Antibody Fv variants against AF_0905

The target is the UPF0292 protein AF_0905 from Archaeoglobus fulgidus.

Target sequence: MEDYKPFFEAIDELKEKSENGWVVVVEGKKDVRSLRAIGVSGEIVVFTGYASTADTLKDRKVIILTDSDAKGMEIEKGLVEALKTYGKIPDVEIKRKIFSNVRKEISKVEEISAFYEKISGIEL

Starting Fv, numbered sequentially along each chain: VH: EVQLVQSGAEVKKPGSSVKVSCKASGGTFSDYAISWVRQAPGQGLEWMGVIIPIFDTANYAQKFQGRVTITADESTSTAYMELSSLRSEDTAVYYCARESYYRTSGYYFDYWGQGTLVTVSS VL: NFMLTQPHSVSESPGKTVTISCTRSSGSIADNYVQWYQQRPGSAPTTVIYEDNQRPSGVPDRFSGSIDSSSNSASLTISGLKTEDEADYYCQSYDSSTYHWVFGGGTKLTVL

Computed backbone of the complex, before any changes:
Amino acid sequence: MEDYKPFFEAIDELKEKSENGWVVVVEGKKDVRSLRAIGVSGEIVVFTGYASTADTLKDRKVIILTDSDAKGMEIEKGLVEALKTYGKIPDVEIKRKIFSNVRKEISKVEEISAFYEKISGIEL
Amino acid sequence: EVQLVQSGAEVKKPGSSVKVSCKASGGTFSDYAISWVRQAPGQGLEWMGVIIPIFDTANYAQKFQGRVTITADESTSTAYMELSSLRSEDTAVYYCARESYYRTSGYYFDYWGQGTLVTVSS
Amino acid sequence: NFMLTQPHSVSESPGKTVTISCTRSSGSIADNYVQWYQQRPGSAPTTVIYEDNQRPSGVPDRFSGSIDSSSNSASLTISGLKTEDEADYYCQSYDSSTYHWVFGGGTKLTVL
């Protein structure tokens, strides 16, 4: 049996932080739909540009959840730097925890809900 | 509404440098990366490098490393590409292009400047 | 670090269908999205396909893109060819290892 326990623990951490006022930043609307399907209930913001997104989030607790590929890492790095200008340090570790054990199966946030359903057996 | 307007054509001698400007309007300059792409007469598109203005840092294609400098000025919403030690092979149209990061429009070069012809001749 | 190889030229008659290939030299074509740009003489390029097979608003549905992992290539297909489709076409993809954009060599489409 594949050990997906770290993946599920990371998803639980994401959901808990979302319930506790952390804002999740994603790349697109399909990512929002995927996260809602697995039970992320708090505010989700779609990336619209480095400066604009950082300005929207400058007073918030932020989780950056961009895709686990080169473009997603570029967006993450840029948004981290933009938020630093407001003295904010976003959470980038939940993304690493989610994807680190499943990178051969998925790399995109929009894929999370279908993958979660597949490995958990829970219909979403 | 989004426009990228480049500086005018230039004629340069071998061994000199050229600096091409790309002024962005109709959007938030620091939201997007700006790439530079050149096209020699009758040839294809060649990516030169990119700057993300909020970083004020650039990443360059290997071929141009050491000869190209890409910069951005947020206060004027303008990106610059400077190419040094010019040779006749550098004769080309130089384009700036904006990367789309907006997921609903996809990730590609969504707006291009009109191009700047740089001619290198003795 | 990889190259994208396209045929130098293709031609076909109005109303027919043409396919332009884009073959990746190393690594998988499926690792990164492929874009296609159209460039008419004297003009800057414009996008006809992004993310392998998506069309920007205003691009006719006779333009389509596809990926073939077995040949490690992307394809641009233009059906119902019109004389206005005569242009140069470039594929493009991202090199994740270097954070660089890579263009194919370009294909001149002639509509006879």
């Amino acid at each position: 049996m594949e050990d997906y326990k770290p993946f599920f623990e990371a998803i639980d951490e994401l959901k808990e932080k979302s319930e506790n006022g952390w804002v999740v930043v994603v790349e697109g609307k399909k990512d929002v739909r995927s996260l809602r399907a697995i039970g992320v209930s708090g505010e989700i913001v779609v990336f619209t540009g480095y400066a604009s997104t950082a300005d929207t989030l400058k007073d918030r607790k932020v989780i950056i959840l961009t895709d686990s590929d080169a473009k997603g890492m570029e967006i993450e790095k840029g948004l981290v730097e933009a938020l630093k200008t407001y003295g904010k340090i976003p959470d980038v570790e939940i993304k690493r925890k989610i994807f680190s054990n499943v990178r051969k199966e998925i790399s995109k946030v929009e894929e999370i809900s279908a993958f979660y359903e597949k490995i958990s057996g829970i219909e979403l | 509404e989004v426009q990228l307007v480049q500086s005018g054509a230039e004629v340069k001698k071998p061994g000199s440098s050229v600096k091409v400007s790309c002024k962005a309007s109709g959007g938030t300059f620091s939201d997007y990366a700006i790439s530079w792409v050149r096209q020699a007469p009758g040839q294809g598109l060649e990516w030169m490098g990119v700057i993300i203005p909020i970083f004020d840092t650039a990443n360059y294609a290997q071929k141009f490393q050491g000869r190209v400098t890409i910069t951005a000025d947020e206060s004027t919403s303008t990106a610059y590409m400077e190419l040094s030690s010019l040779r006749s092979e550098d004769t080309a149209v130089y384009y700036c292009a904006r990367e789309s990061y907006y997921r609903t429009s996809g990730y590609y070069f969504d707006y291009w400047g009109q191009g700047t012809l740089v001619t290198v001749s003795s | 670090n990889f190259m994208l190889t396209q045929p130098h030229s293709v031609s076909e008659s109005p109303g027919k269908t043409v396919t332009i290939s884009c073959t990746r030299s190393s690594g998988s074509i499926a690792d990164n999205y492929v874009q296609w740009y159209q460039q008419r003489p004297g003009s800057a390029p414009t996008t006809v396909i992004y993310e392998d097979n998506q069309r920007p608003s205003g691009v006719p549905d006779r333009f389509s893109g596809s990926i073939d992992s077995s040949s490690n290539s992307a394809s641009l297909t233009i059906s119902g060819l019109k004389t206005e489709d005569e242009a140069d076409y470039y594929c493009q993809s991202y090199d994740s290892s270097t954070y660089h954009w890579v263009f194919g060599g370009g294909t001149k489409l002639t509509v006879l």

Every structure and outcome here is a computed prediction about the interface, and none has been measured in a laboratory.

The first variant changes VH Asp56 to Gly, Thr57 to Asp and Arg103 to Asp. The starting Fv has no reliable placement on the target, so the old residues have no assignable contacts. The calculation rates the variant just as poorly, and the start remains the parent sequence.

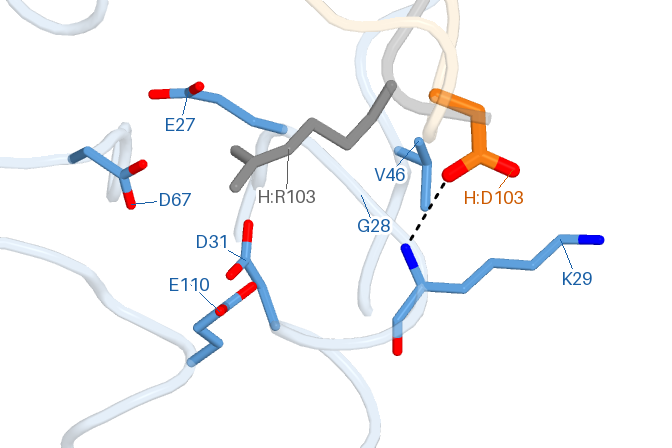
VH Arg103 to Asp, with the old side chain gray, the new one orange and target residues, including Glu27, Lys29 and Asp31, blue. Only one of the repeated predictions is pictured each time, with dashes for its possible hydrogen bonds; only those that persist from model to model count as bonds in the text.

The next variant combines VH Thr57 to Asp, Arg103 to Asp and Thr104 to Lys, again with no known contacts to lose. Predicted binding is about the same. The placement stays uncertain, and the mutations are dropped.

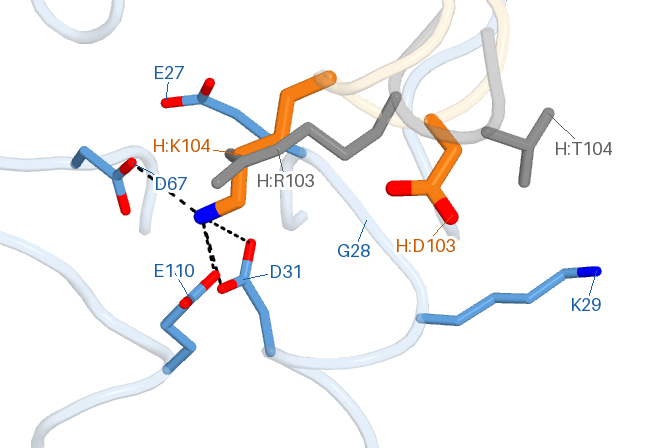
VH Arg103 to Asp and Thr104 to Lys, shown with target residues including Glu27, Lys29 and Asp31.

VH Thr57 to Asp and Thr104 to Lys are then joined by VL Gln35 to Lys, also without defined partners. This variant fares as poorly in the calculation as the parent sequence. No dependable binding mode emerges, and nothing is kept.

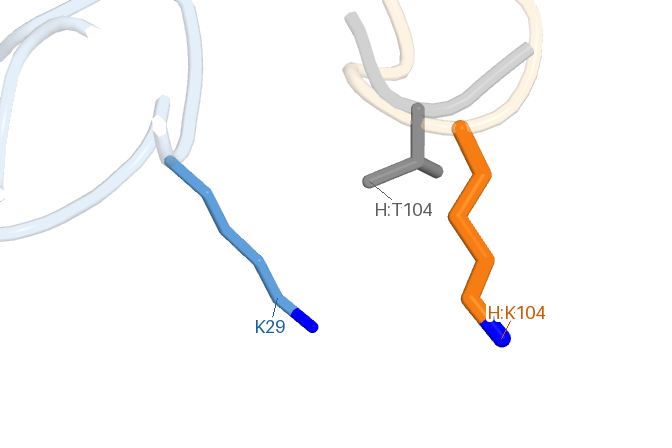
VH Thr104 to Lys, shown with target Lys29.

Still on the unplaced starting Fv, a variant changes VH Ala33 to His, Phe55 to Tyr and Ser105 to Arg, one in each heavy-chain CDR. It is predicted to improve binding and becomes the parent sequence. The Fv now settles on a site. VH His33 packs against target Tyr50 and hydrogen bonds to it, while VH Tyr55 lies on a target helix at Lys77, Gly78 and Glu81. VH Arg105 meets target Glu27 and forms salt bridges with Asp31, Asp67 and Glu110, though it also approaches target Lys108. Aromatic packing and charge pairing may both help, but their shares cannot be separated.

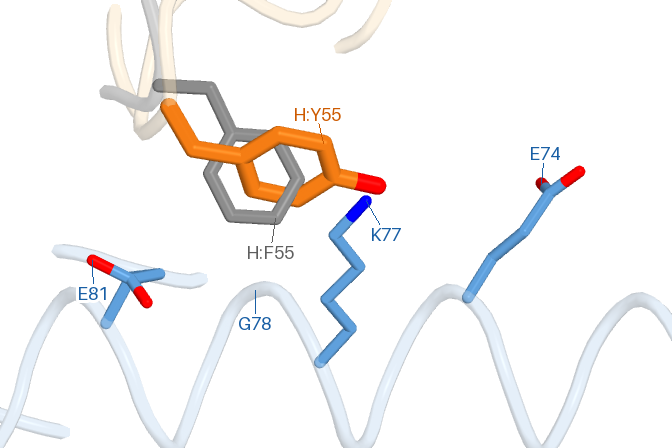
VH Phe55 to Tyr, with target Glu74, Lys77, Gly78 and Glu81.

Next come VH Tyr55 to Phe, Thr57 to Asp and Arg103 to Asp. Of the old residues, only Tyr55 has steady partners, target Lys77, Gly78 and Glu81. The calculation shows no clear preference, so the parent sequence stands. VH Asp57 pairs with target Lys77 and VH Asp103 with target Lys29, but VH Phe55 misses target Glu81 and VH His33 stops packing against target Tyr50. Gains and losses may cancel.

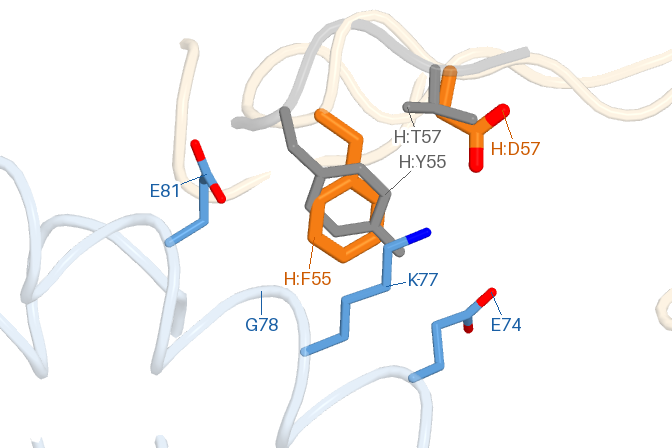
VH Tyr55 to Phe and Thr57 to Asp, with target Lys77, Gly78 and Glu81.

A single mutation, VH Ser30 to Trp, replaces a CDR-H1 residue that grazes target Tyr50 and Ala51. It is predicted to weaken binding greatly and is discarded. The Fv can no longer be placed reliably, probably because an indole is too bulky for the space that serine occupies.

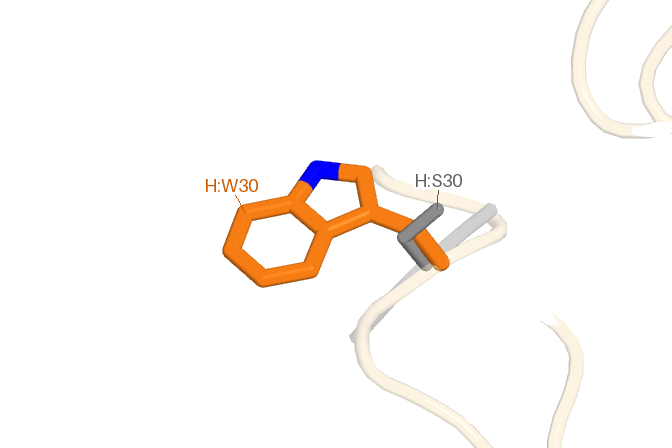
VH Ser30 to Trp, with the old binder laid onto the new pose and no target residue near enough to draw.

The following variant changes VH Val50 to Arg and Asn59 to Tyr in CDR-H2, and VL Asn32 to Asp in CDR-L1. None of the old residues consistently touches the target. The set is strongly favored by the calculation and is carried forward. VH Arg50 forms a salt bridge with target Glu74, which VH Tyr59 brushes and VH Ile52 now packs against. VL Asp32 lightly touches target Lys71, and VH Asp31 gains packing with target Ser52. Matching the charges on the target helix is a plausible cause, although no mutation is tested alone.

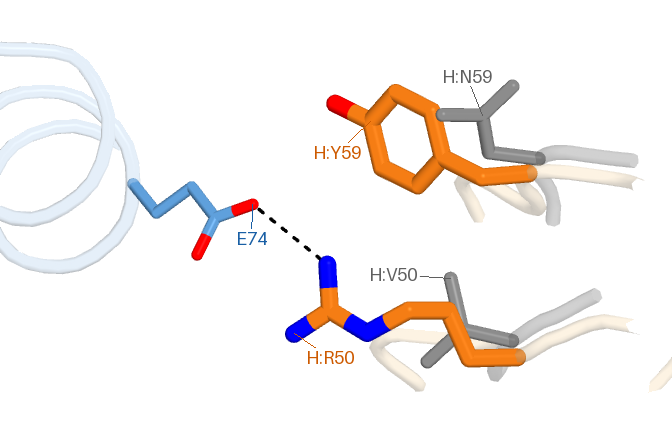
VH Val50 to Arg and Asn59 to Tyr, with target Glu74.

VH Asp56 to Gly and Thr57 to Glu also alter CDR-H2, where Asp56 has no regular partner and Thr57 skims target Lys77. Predicted binding hardly moves, and neither is retained. VH Glu57 makes a salt bridge with that lysine, while VH Tyr55 loses target Glu81. The ion pair may do little more than repay the cost of displacing water.

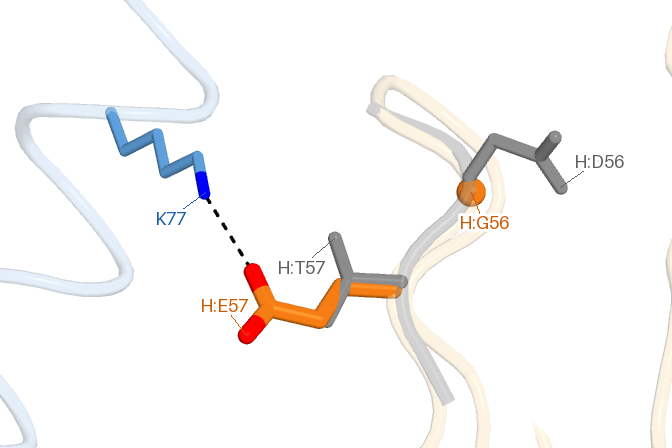
VH Thr57 to Glu and Asp56 to Gly, with target Lys77.

In CDR-H3, VH Ser100 to Gly accompanies Tyr107 to Trp. The serine makes no lasting contact, and the tyrosine just reaches target Phe47, Tyr50 and Ile75. The computed result is about level, leaving the parent sequence in place. VH Trp107 packs more fully against target Phe47 and Tyr50, a gain perhaps offset by lost packing between VH Asp31 and target Ser52.

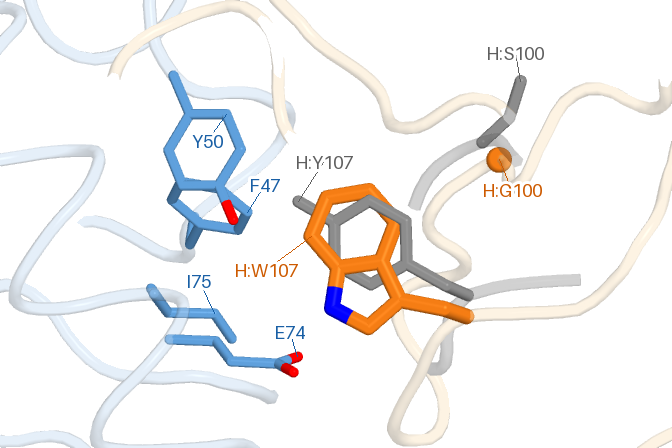
VH Tyr107 to Trp and Ser100 to Gly, with target Phe47, Tyr50 and Ile75.

Another variant carries VH Thr28 to Leu, VH Tyr101 to Ala and VL Tyr99 to Trp. VH Thr28 grazes target Ala51 and Ser52, and VL Tyr99 rests on target Ala70 and Glu74. VH Tyr101 hydrogen bonds to the backbone of target Glu27 and packs against Glu27, Phe47 and Ile75. The combination is predicted to impair binding severely and is rejected. VH Leu28 and VL Trp99 keep their predecessors' partners, but VH Ala101 only brushes target Thr48, and CDR-H2 loses some packing. Removing the ring and hydroxyl of VH Tyr101 is the likeliest cause, though it is not isolated.

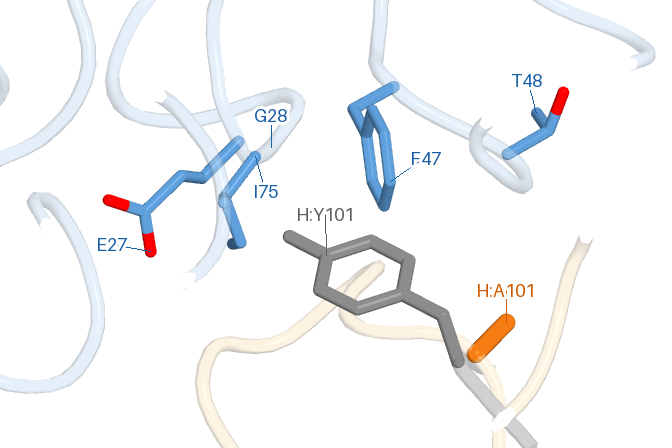
VH Tyr101 to Ala, with target Glu27, Phe47, Thr48 and Ile75.

VH Thr57 to Glu returns alongside VH Arg103 to Ser and VL Gln35 to Lys. Only the threonine has even a light contact, with target Lys77. Modelled binding is essentially unchanged, and the variant is set aside. The salt bridge to Lys77 reappears, while VH Ser103 and VL Lys35 find no partner. Nearby contacts are both gained and lost, apparently to little net effect.

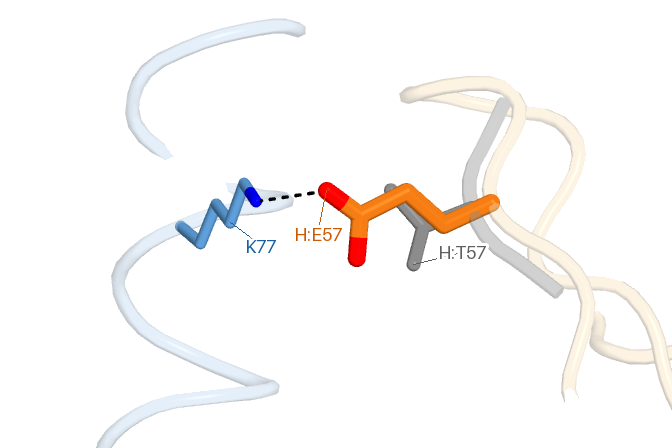
VH Thr57 to Glu, with target Lys77.

VH Tyr107 to Trp is then tried alone, at the position that skims target Phe47, Tyr50 and Ile75. It is neither favored nor disfavored by the calculation and is not kept. The indole packs against those residues and target Lys71, but VH Tyr55 loses target Glu81, and VH Arg105 loses its bridges to target Asp31 and Asp67. A larger ring here seems insufficient by itself.

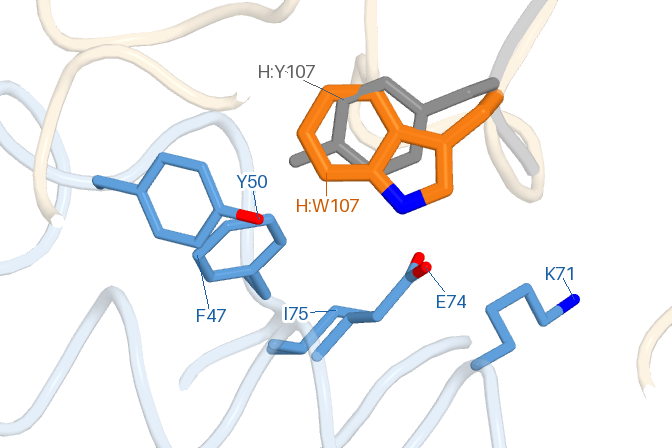
VH Tyr107 to Trp, with target Phe47, Tyr50, Lys71 and Ile75.

VH Thr57 to Glu and Tyr107 to Trp are now combined with VL His100 to Gly in CDR-L3. The old VH residues make the light contacts already described, and the histidine has no steady partner. This variant is predicted to strengthen binding and becomes the parent sequence. VH Glu57 pairs with target Lys77 and VH Trp107 lies against target Phe47 and Tyr50, this time without losses elsewhere. VL Gly100 does not engage the target. Since earlier variants with either VH mutation were neutral, the two may add up, or the glycine may give neighboring loops room to settle.

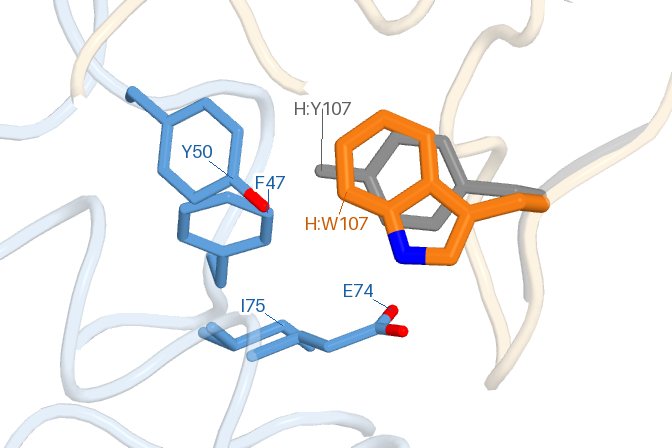
VH Tyr107 to Trp, with target Phe47, Tyr50, Glu74 and Ile75.

The next pair is VH Thr104 to Gly and VL Gln35 to Lys. The threonine grazes target Gly28, and the glutamine has no regular target contact. The pair is predicted to improve binding, and both are carried forward. VH Gly104 makes a backbone-to-backbone hydrogen bond with target Glu27, perhaps because glycine lets the loops approach more closely. VL Lys35 has no target partner, but an indirect contribution is possible. The gain comes even though VH Arg105 loses its salt bridges and VH Arg103 nears the like charge of target Lys29.

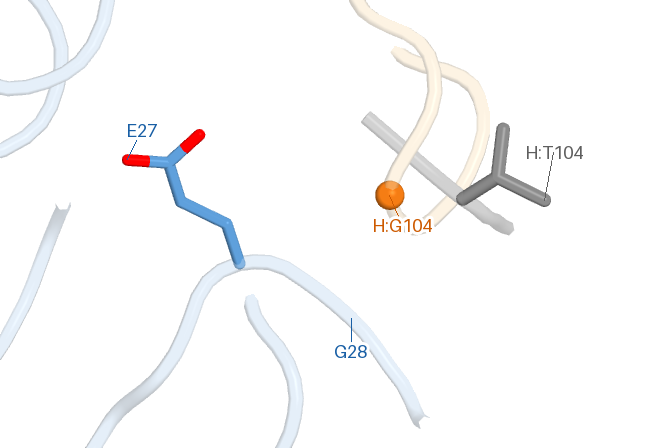
VH Thr104 to Gly, with target Glu27 and Gly28.

VL Tyr99 to Trp, on its own, enlarges the ring resting on target Ala70 and Glu74. Predicted binding stays about the same, and the tyrosine is retained. The tryptophan also reaches target Met73, while VH Ile52 loses target Glu74. This tolerance suggests that VL Trp99 was not the main liability when it accompanied VH Ala101.

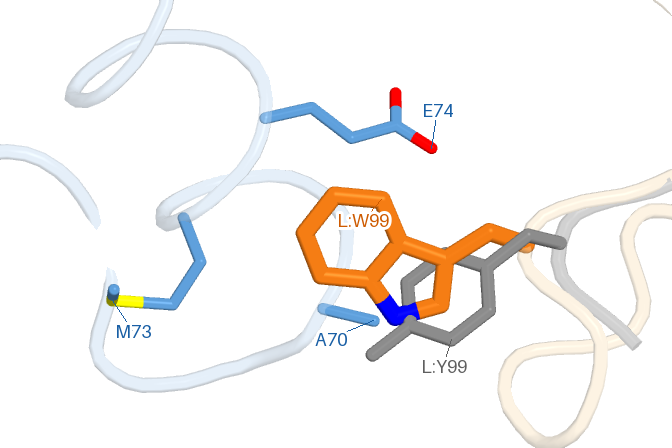
VL Tyr99 to Trp, with target Ala70, Met73 and Glu74.

The best design overall is the variant that adds VH Gly104 and VL Lys35. It has a confidently modelled interface and is predicted to bind far better than the start.

Final Fv: VH: EVQLVQSGAEVKKPGSSVKVSCKASGGTFSDYHISWVRQAPGQGLEWMGRIIPIYDEAYYAQKFQGRVTITADESTSTAYMELSSLRSEDTAVYYCARESYYRGRGWYFDYWGQGTLVTVSS VL: NFMLTQPHSVSESPGKTVTISCTRSSGSIADDYVKWYQQRPGSAPTTVIYEDNQRPSGVPDRFSGSIDSSSNSASLTISGLKTEDEADYYCQSYDSSTYGWVFGGGTKLTVL

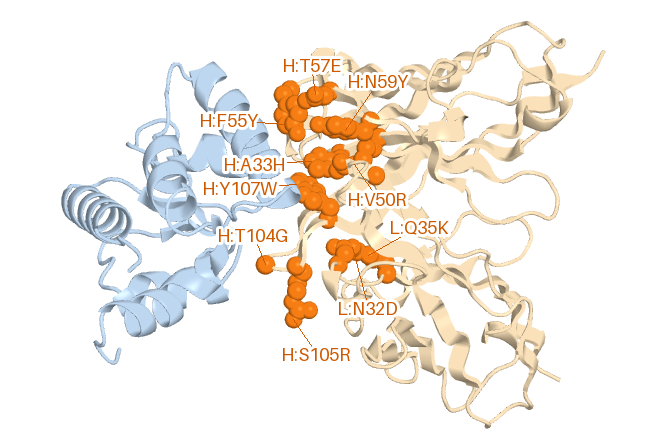
The final complex, with the target pale blue, the binder pale orange and side chains that differ from the start as orange spheres.

The predictions favor aromatic and hydrophobic cover for target Phe47, Tyr50 and Ile75, supplied by VH His33, Ile52, Ile54, Tyr101 and Trp107. Along the helix bearing Ile75 they favor complementary charges: VH Arg50 for target Glu74, VH Glu57 for target Lys77 and VL Asp32 for target Lys71. The rings of VH Tyr55, VL Tyr94 and VL Tyr99 pack along the same helix. Hydrogen bonds to the target backbone complete the site, from VH Asp31 to target Tyr50 through Ser52, and from VH Tyr101 and Gly104 to target Glu27.

The calculations argue against bulk at VH position 30 and, less directly, against removing the ring at VH position 101. Extra salt bridges do not reliably improve predicted binding, and those of VH Arg105 appear dispensable in the final setting. Added charge pairs and larger rings look most promising when the surrounding packing survives.